Minibinder design against a DUF1476 family protein from Acetobacteraceae

Target sequence: MTQIQTALAADITLHSLEQATAESPRARRNLLIGLWAGRRLGLPEAELPRYALDVMWVDHAEPGDADVIHKLAADFDAAGCCVGDEALRSELTVAQRRAYAETVLHLL

Starting binder, 72 residues: RRRRRRRRFARLRRIFRRLIRRLRENFRGGFQSSDDIRDFFESYAKEFDFDEEEREIFDIAIDLLIEWFFNR

Computed backbone of the complex, before any changes:
């Protein structure tokens, strides 16, 4: 299934993800933090939608944010980026507030 | 309580629906600067007795509206 999954992921666009997350603050938060983290990792713009989808995939909708934080921390560590736990949690809070505001405005 | 987030979302949505309607009425000819938008929303901010989190989200939404109107 890896070849089919890879082909489906290759069709993912930022526009489609923005539409799919427009009414869910949690999903939109994960999109936003994924885009931020992908850019901080130095990924090309064409790869950002796939990276954000990967972030959304690891979120198991449990209370707390451990799965997302663990993925981001592992990815930054593997890339040699100096982004600590406190910075990650701060950026997640920023993403959550922005996701909330965007969802409020979209539903108008 | 644990459901405060849902109530906060619904409250902010109702507030913004009302304020955007009034914004359109007050600025039918358009905006001369982003300050018009910010000043408008700030003039109403005290009426809603926002808690800290609501205030942060309110501010972000104003920034997004300014970005939408002036930067697309």
């Amino acid at each position: 299934m890896t070849q089919i999954q890879t082909a489906l992921a290759a069709d993912i666009t930022l526009h489609s993800l923005e539409q799919a997350t427009a009414e869910s603050p949690r999903a939109r938060r994960n999109l936003l933090i994924g885009l931020w983290a992908g850019r901080r990792l130095g990924l090309p713009e064409a790869e950002l939608p796939r990276y954000a989808l990967d972030v959304m995939w690891v979120d198991h909708a449990e209370p707390g944010d451990a799965d997302v934080i663990h993925k981001l921390a592992a990815d930054f560590d593997a890339a040699g980026c100096c982004v600590g736990d406190e910075a990650l949690r701060s950026e997640l809070t920023v993403a959550q507030r922005r996701a909330y505001a965007e969802t409020v405005l979209h539903l108008l | 309580r644990r459901r405060r987030r849902r109530r906060r979302f619904a409250r902010l949505r109702r507030i913004f629906r009302r304020l955007i309607r009034r914004l359109r009425e007050n600025f039918r000819g358009g905006f001369q600067s982003s300050d018009d938008i910010r000043d408008f929303f700030e003039s109403y901010a005290k009426e809603f007795d926002f808690d800290e989190e609501e205030r942060e989200i309110f501010d972000i939404a104003i920034d997004l509206l300014i970005e939408w109107f002036f930067n697309r």

The site lay mainly along the target's last helix, from Gln96 to Leu107, together with the terminal Leu108 and the helical residues Pro25 and Arg26. It was charged around Arg97 and Arg98 and largely hydrophobic toward the chain's end. The starting binder met it with helices 1 and 3. All structures and binding changes here came from computational predictions of the interface, and none were measured.

Round 1. The short version for swapping binder Arg1 to Glu, Arg5 to Gly, Phe16 to Met and Glu56 to Ala: likely better binding. In helix 1, Phe16 had rested against target Val104 and Leu105, whereas the slimmer Met kept only Val104, and Gly5 gave up most of the contact with target Tyr100. In helix 3, Ala56 still lay against target Arg97, while loop position 1 stayed off the interface. Thinner contacts do not explain the gain, and no single swap could be credited. All four were carried forward.

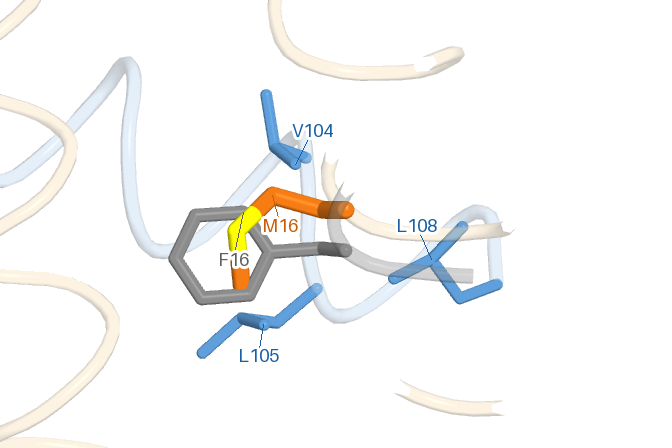
Binder Phe16 to Met beside target Val104, Leu105 and Leu108, with the old side chain gray, the new one orange and target residues blue. The close-ups each come from a single predicted structure, whose polar contacts are dashed; the text goes by what most predictions agree on, which may be fewer bonds.

Round 2. In terms of binding the target, Phe9 to Trp with Met16 to Lys presumably made the binder inferior to the running best. Phe9 had sat among target Pro25, Tyr100, Thr103, Val104 and Leu107, and Met16 against Val104, but the variant could not be placed reliably. Trp may have been too bulky, or the charge of Lys unwelcome beside a valine. Neither was kept.

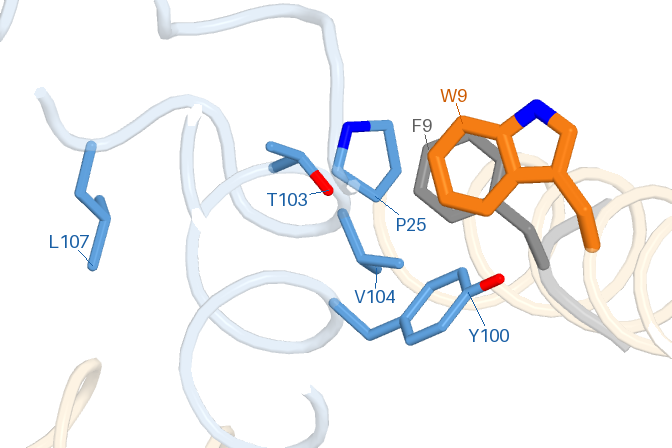
Binder Phe9 to Trp among target Pro25, Tyr100, Thr103, Val104 and Leu107.

Round 3. Predicted binding by the Phe9 to Leu variant surpassed that of the running best. Leu reached the same target residues as Phe, suggesting that this mostly hydrophobic patch needed no aromatic ring. Binder Arg13 gained a hydrogen bond to the backbone of target Leu107, while binder Ile20 eased away from Leu108. The smaller side chain may have let helix 1 settle differently. Leu9 was kept.

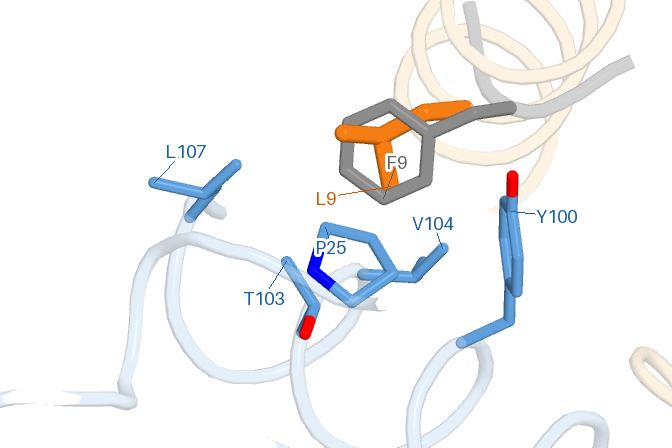
Binder Phe9 to Leu among target Pro25, Tyr100, Thr103, Val104 and Leu107.

Round 4. The short version for Ile57 to Leu: likely much worse binding. From helix 3, Ile57 had fitted against target Arg97, Tyr100 and Ala101, and with Leu the model found no dependable arrangement for the complex. The two side chains match in size and hydrophobicity but branch at different carbons, so shape probably mattered here. Ile57 stayed.

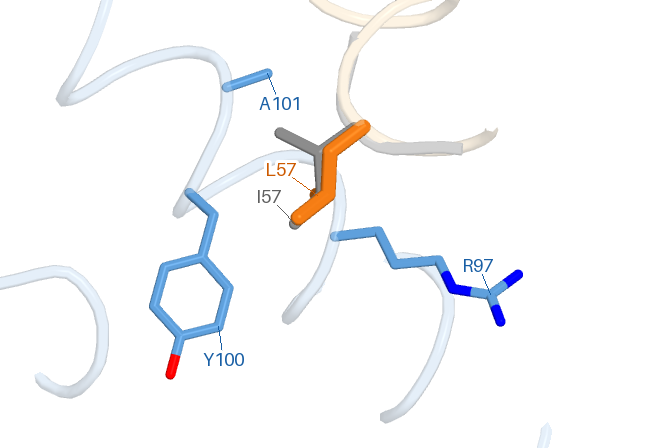
Binder Ile57 to Leu beside target Arg97, Tyr100 and Ala101.

Round 5. Swapping Leu9 to Ser and Ala56 to Trp presumably left the binder far inferior to the running best at binding the target. Its position on the target became uncertain. Small, polar Ser would be a poor filler for the patch Leu9 had covered around target Val104 and Leu107, and Trp might crowd target Arg97 where Ala had fitted. Either could have been responsible, and both were dropped.

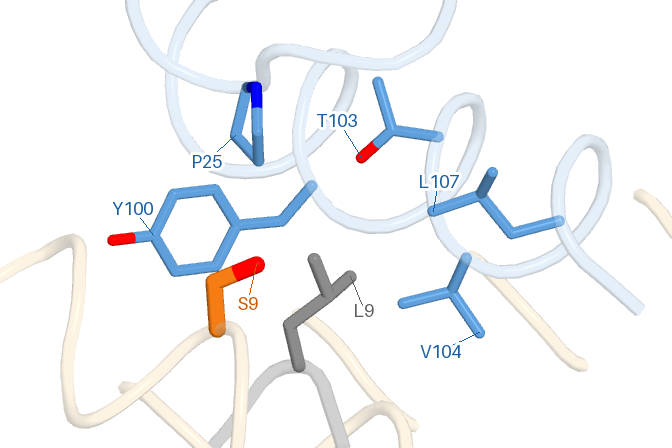
Binder Leu9 to Ser among target Pro25, Tyr100, Thr103, Val104 and Leu107.

Round 6. Modelled binding by the Gly5 to Asn variant trailed that of the running best. Gly had only grazed target Tyr100, whereas Asn lay against it and made a hydrogen bond. Further along helix 1, however, binder Arg13 lost its hydrogen bond to the target's Leu107 backbone. The new bond may have come at the cost of a more useful one, and Gly5 remained.

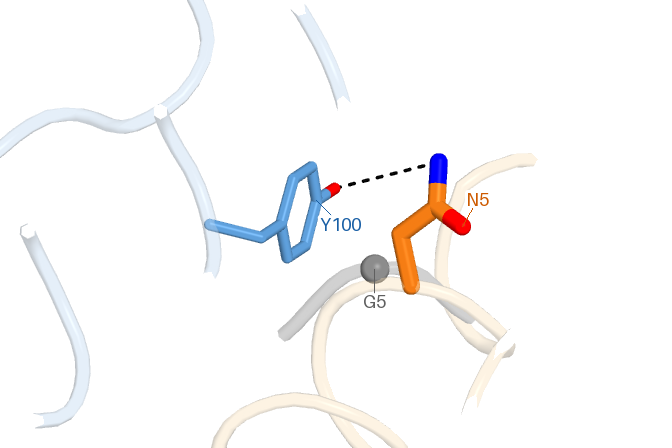
Binder Gly5 to Asn next to target Tyr100.

Round 7. The short version for Leu9 to Phe, Arg17 to Met, Ile20 to Leu and Ala61 to Val: likely much worse binding. Phe9 missed target Pro25, which Leu had reached. Met17 and Leu20 settled against target Leu108, which their predecessors had only brushed, and in helix 3, Val61 traded target Leu105 for Ala101 and Val104. Undoing the swap from round 3 plausibly contributed, but the effects could not be separated. The set was discarded.

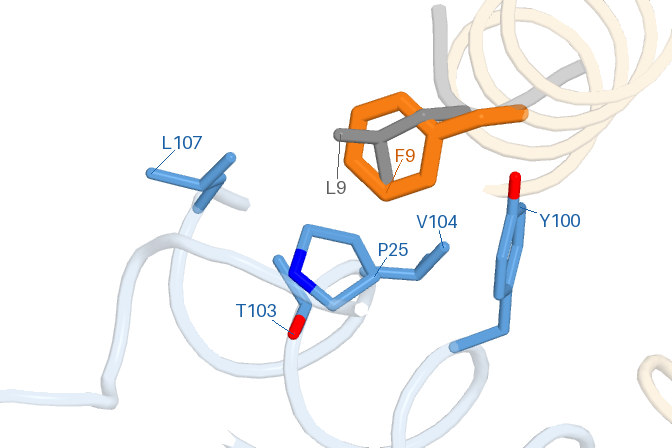
Binder Leu9 to Phe among target Pro25, Tyr100, Thr103, Val104 and Leu107.

Round 8. For target binding, Leu12 to Ile presumably made the binder inferior to the running best. Ile pressed against target Val104, which Leu had only skimmed, but the hydrogen bond from binder Arg13 to the Leu107 backbone disappeared again. Branching close to the backbone may have disturbed the seating of helix 1. Leu12 was retained.

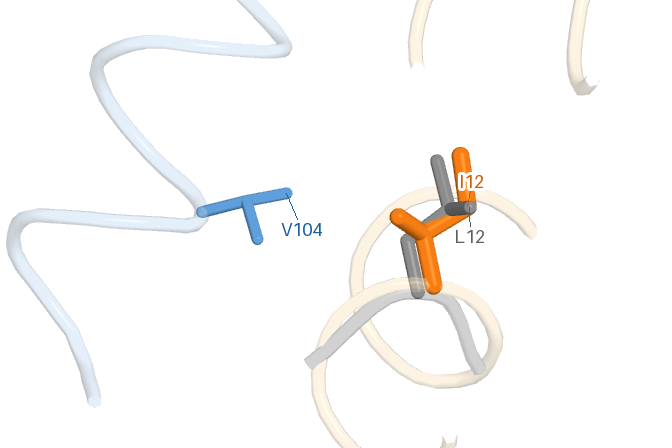
Binder Leu12 to Ile next to target Val104.

Round 9. With Leu12 to Arg, Glu53 to Met, Ile60 to Leu and Ala61 to Glu, predicted binding fell far behind that of the running best. No trustworthy complex emerged. Met could not preserve the salt bridge from Glu53 to target Arg97, and Leu reshaped a side chain that had met target Arg97, Arg98 and Ala101. Arg12 and Glu61 put charges where nonpolar residues had faced target Val104 and Leu105. Any of these could have hurt, and none was adopted.

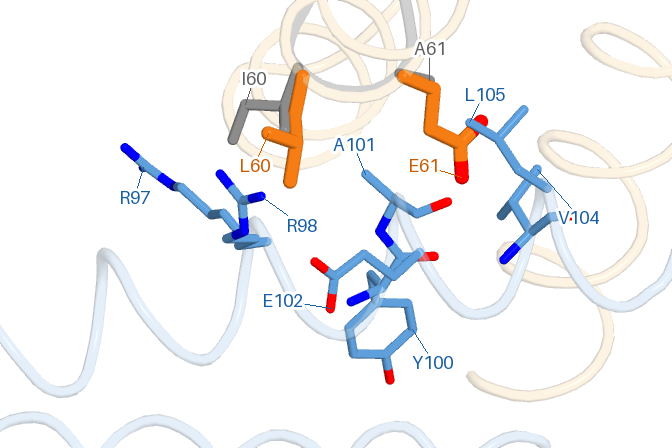
Binder Ile60 to Leu and Ala61 to Glu, laid onto the earlier design's pose, near target Arg97, Arg98, Ala101, Val104 and Leu105.

Round 10. The short version for Ala61 to Ile: likely better binding. Ala had reached only target Leu105, while Ile kept that contact and added Ala101 and Val104. The larger hydrophobic side chain apparently filled spare room between helix 3 and the target, spanning a surface that Val had only partly covered in round 7. Ile61 joined the running best.

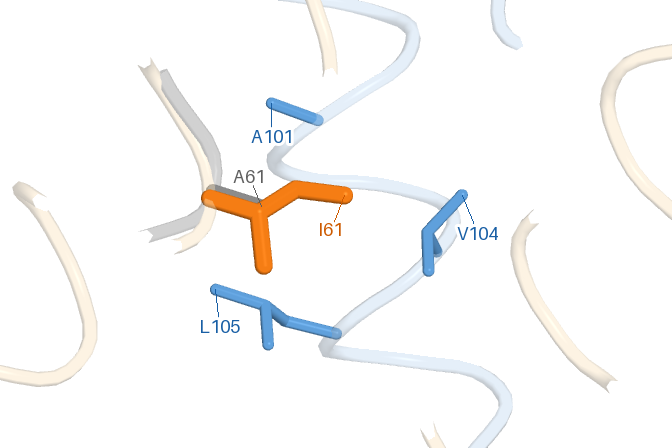
Binder Ala61 to Ile facing target Ala101, Val104 and Leu105.

Round 11. In terms of binding the target, Arg17 to Lys presumably put the binder on par with the running best. Arg17, in helix 1, by now lay against target Leu108, and Lys did likewise. Both offer a long aliphatic stem and a positive tip, which may be why they behaved alike. Arg17 was left in place.

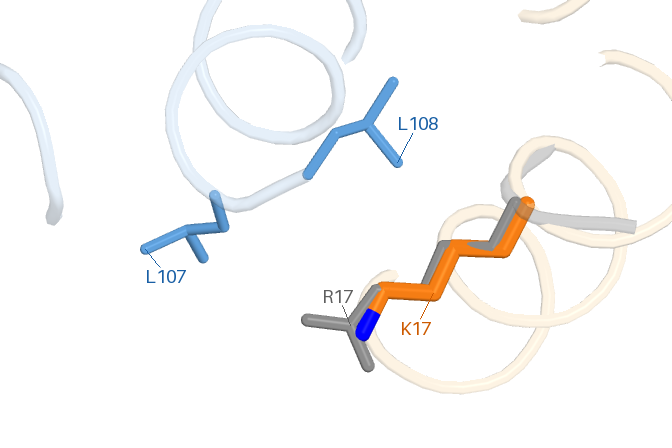
Binder Arg17 to Lys near target Leu107 and Leu108.

Round 12. Computed binding by the variant with Arg8 to Ile and Ile60 to Val surpassed that of the running best. Arg8 had leaned on target Tyr100, but Ile8 made no lasting contact. The shorter Val60 kept target Arg98 and Ala101 and let go of Arg97. Binder Leu12 closed in on target Val104, while Tyr100 lost both its contact with binder Leu9 and a hydrogen bond to the backbone of binder Gly5. Helix 1 may have shifted toward Val104, though the contacts do not show which swap helped. Both were carried forward.

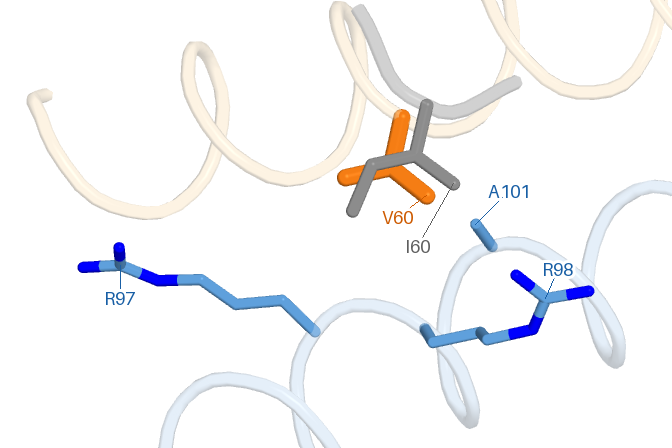
Binder Ile60 to Val beside target Arg97, Arg98 and Ala101.

Round 13. The short version for Leu12 to Ile, on this newer background: likely worse binding. Both side chains lay against target Val104, but with Ile, binder Leu64 in helix 3 lost touch with target Glu102. The lost contact differed from that in round 8, so a general disturbance of the fit seems likelier than one particular broken bond. Leu12 stayed.

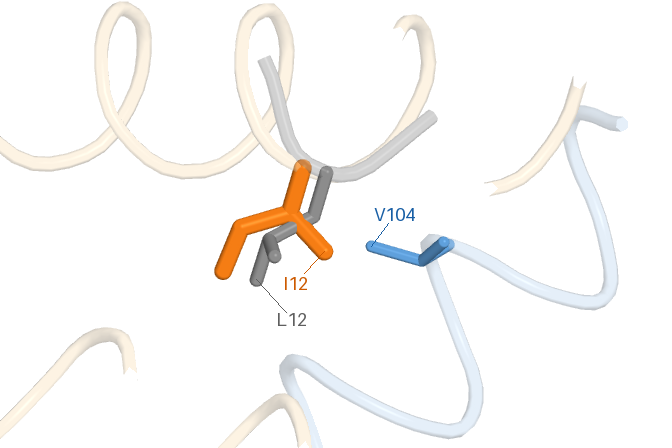
Binder Leu12 to Ile next to target Val104.

Round 14. Glu47 to Asn presumably left the binder level with the running best at binding the target. This position, in helix 2, had no persistent contact with the target before or after, so removing its charge probably had little to act on. The swap was not taken up.

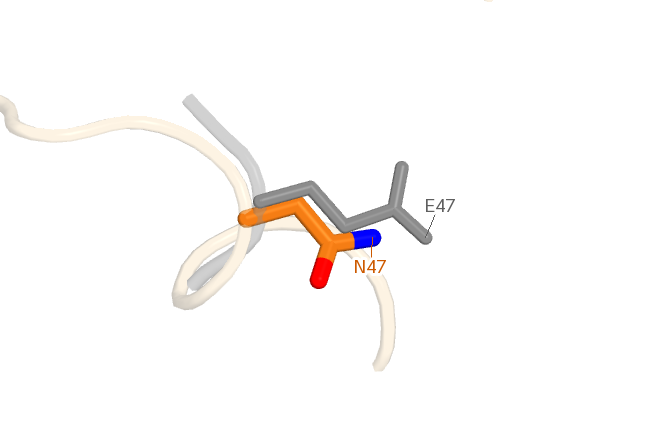
Binder Glu47 to Asn, with no target residue near enough to be drawn.

Round 15. With Ala10 to Arg, Glu52 to Pro, Ile61 to Ala and Glu67 to Ala, predicted binding trailed the running best by a wide margin. Positions 10, 52 and 67 stayed clear of the target. Ala61 held only target Ala101, giving up Val104 and Leu105. Binder Leu9 slid from target Val104 and Leu107 toward Tyr100, and binder Glu53 no longer nestled against Arg97. Losing Ile61 was a likely cause given round 10, though proline could also have distorted helix 3. All four were dropped.

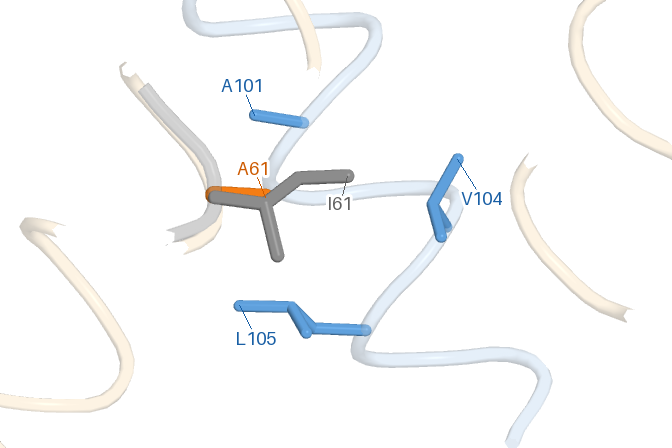
Binder Ile61 to Ala facing target Ala101, Val104 and Leu105.

Round 16. The short version for Arg13 to His, Ile20 to Leu, Glu53 to Tyr and Leu65 to Ile: likely much worse binding. The model could not settle on a placement. His might not reach the target's Leu107 backbone as Arg had, and Tyr could not form the salt bridge with target Arg97. The other swaps reshaped side chains that had grazed target Leu108 and rested on Leu105, respectively. No single cause could be assigned, and nothing was kept.

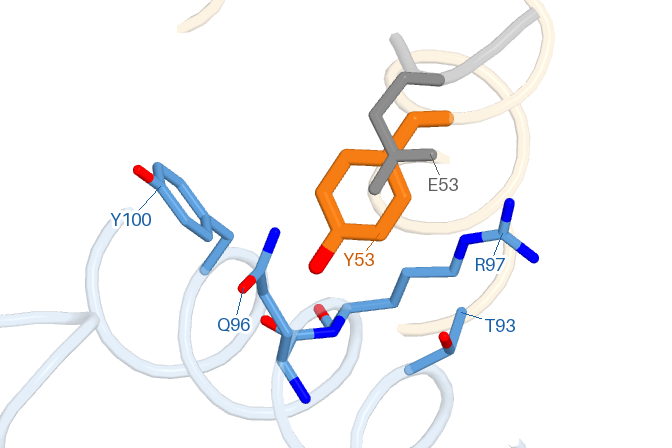
Binder Glu53 to Tyr, laid onto the earlier design's pose, near target Thr93, Gln96, Arg97 and Tyr100.

Round 17. Together, Leu12 to Phe, Arg13 to Glu, Met16 to Ile and Ala56 to Lys presumably made binding far inferior to that of the running best. Phe12 still met target Val104, but Ile16 only brushed it, and Glu13, unable to donate a side-chain hydrogen bond, lost the hold on Leu107. Lys56 brought a positive charge close to target Arg97. Binder Leu9 again slipped from Val104 and Leu107 toward Tyr100, and binder Ile57 lost target Ala101. Repulsion and looser packing may both have contributed, and the set was rejected.

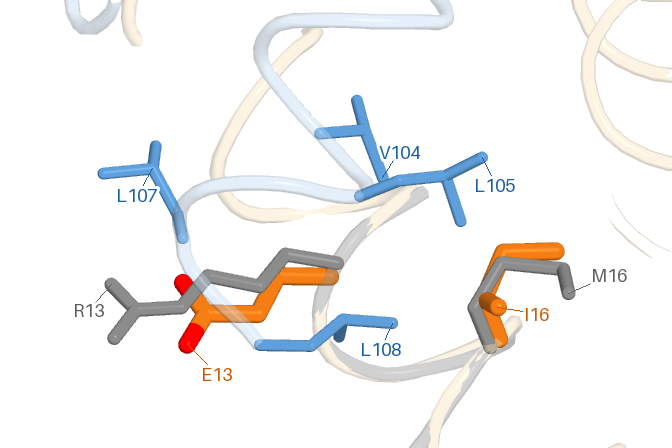
Binder Arg13 to Glu and Met16 to Ile near target Val104, Leu105, Leu107 and Leu108.

The best design overall was the one from round 12, with a confidently modelled interface and far better predicted binding than the start. It carried Glu1, Gly5, Ile8, Leu9, Met16, Ala56, Val60 and Ile61.

Final sequence: ERRRGRRILARLRRIMRRLIRRLRENFRGGFQSSDDIRDFFESYAKEFDFDEEERAIFDVIIDLLIEWFFNR

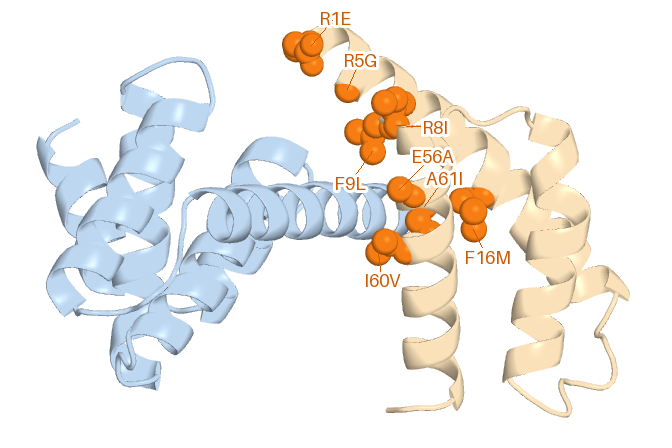
The whole final complex, with the target pale blue, the binder pale orange and side chains that differ from the start as orange spheres.

The predictions favored closely fitted, medium-sized hydrophobic side chains around target Ala101, Val104, Leu105 and Leu107. Single swaps supported Leu over Phe at binder position 9, Leu over Ile at 12, Ile over Leu at 57 and Ile over Ala at 61. Met16, Ala56 and Val60 completed that surface but arrived only in combinations, and Leu64 and Leu65 covered target Leu105 throughout the kept designs' helix 3 face.

Polar contacts flanked this core. The favored design paired binder Glu53 with target Arg97 and used binder Arg13 and Arg17 to hydrogen bond to the Leu107 backbone, although Lys served about as well at 17. The predictions argued against Asn at position 5 and, on evidence from combined swaps only, against charges at 12, 16 or 61, very large or small polar residues at 9, bulk or positive charge at 56, and replacing Arg13 or Glu53.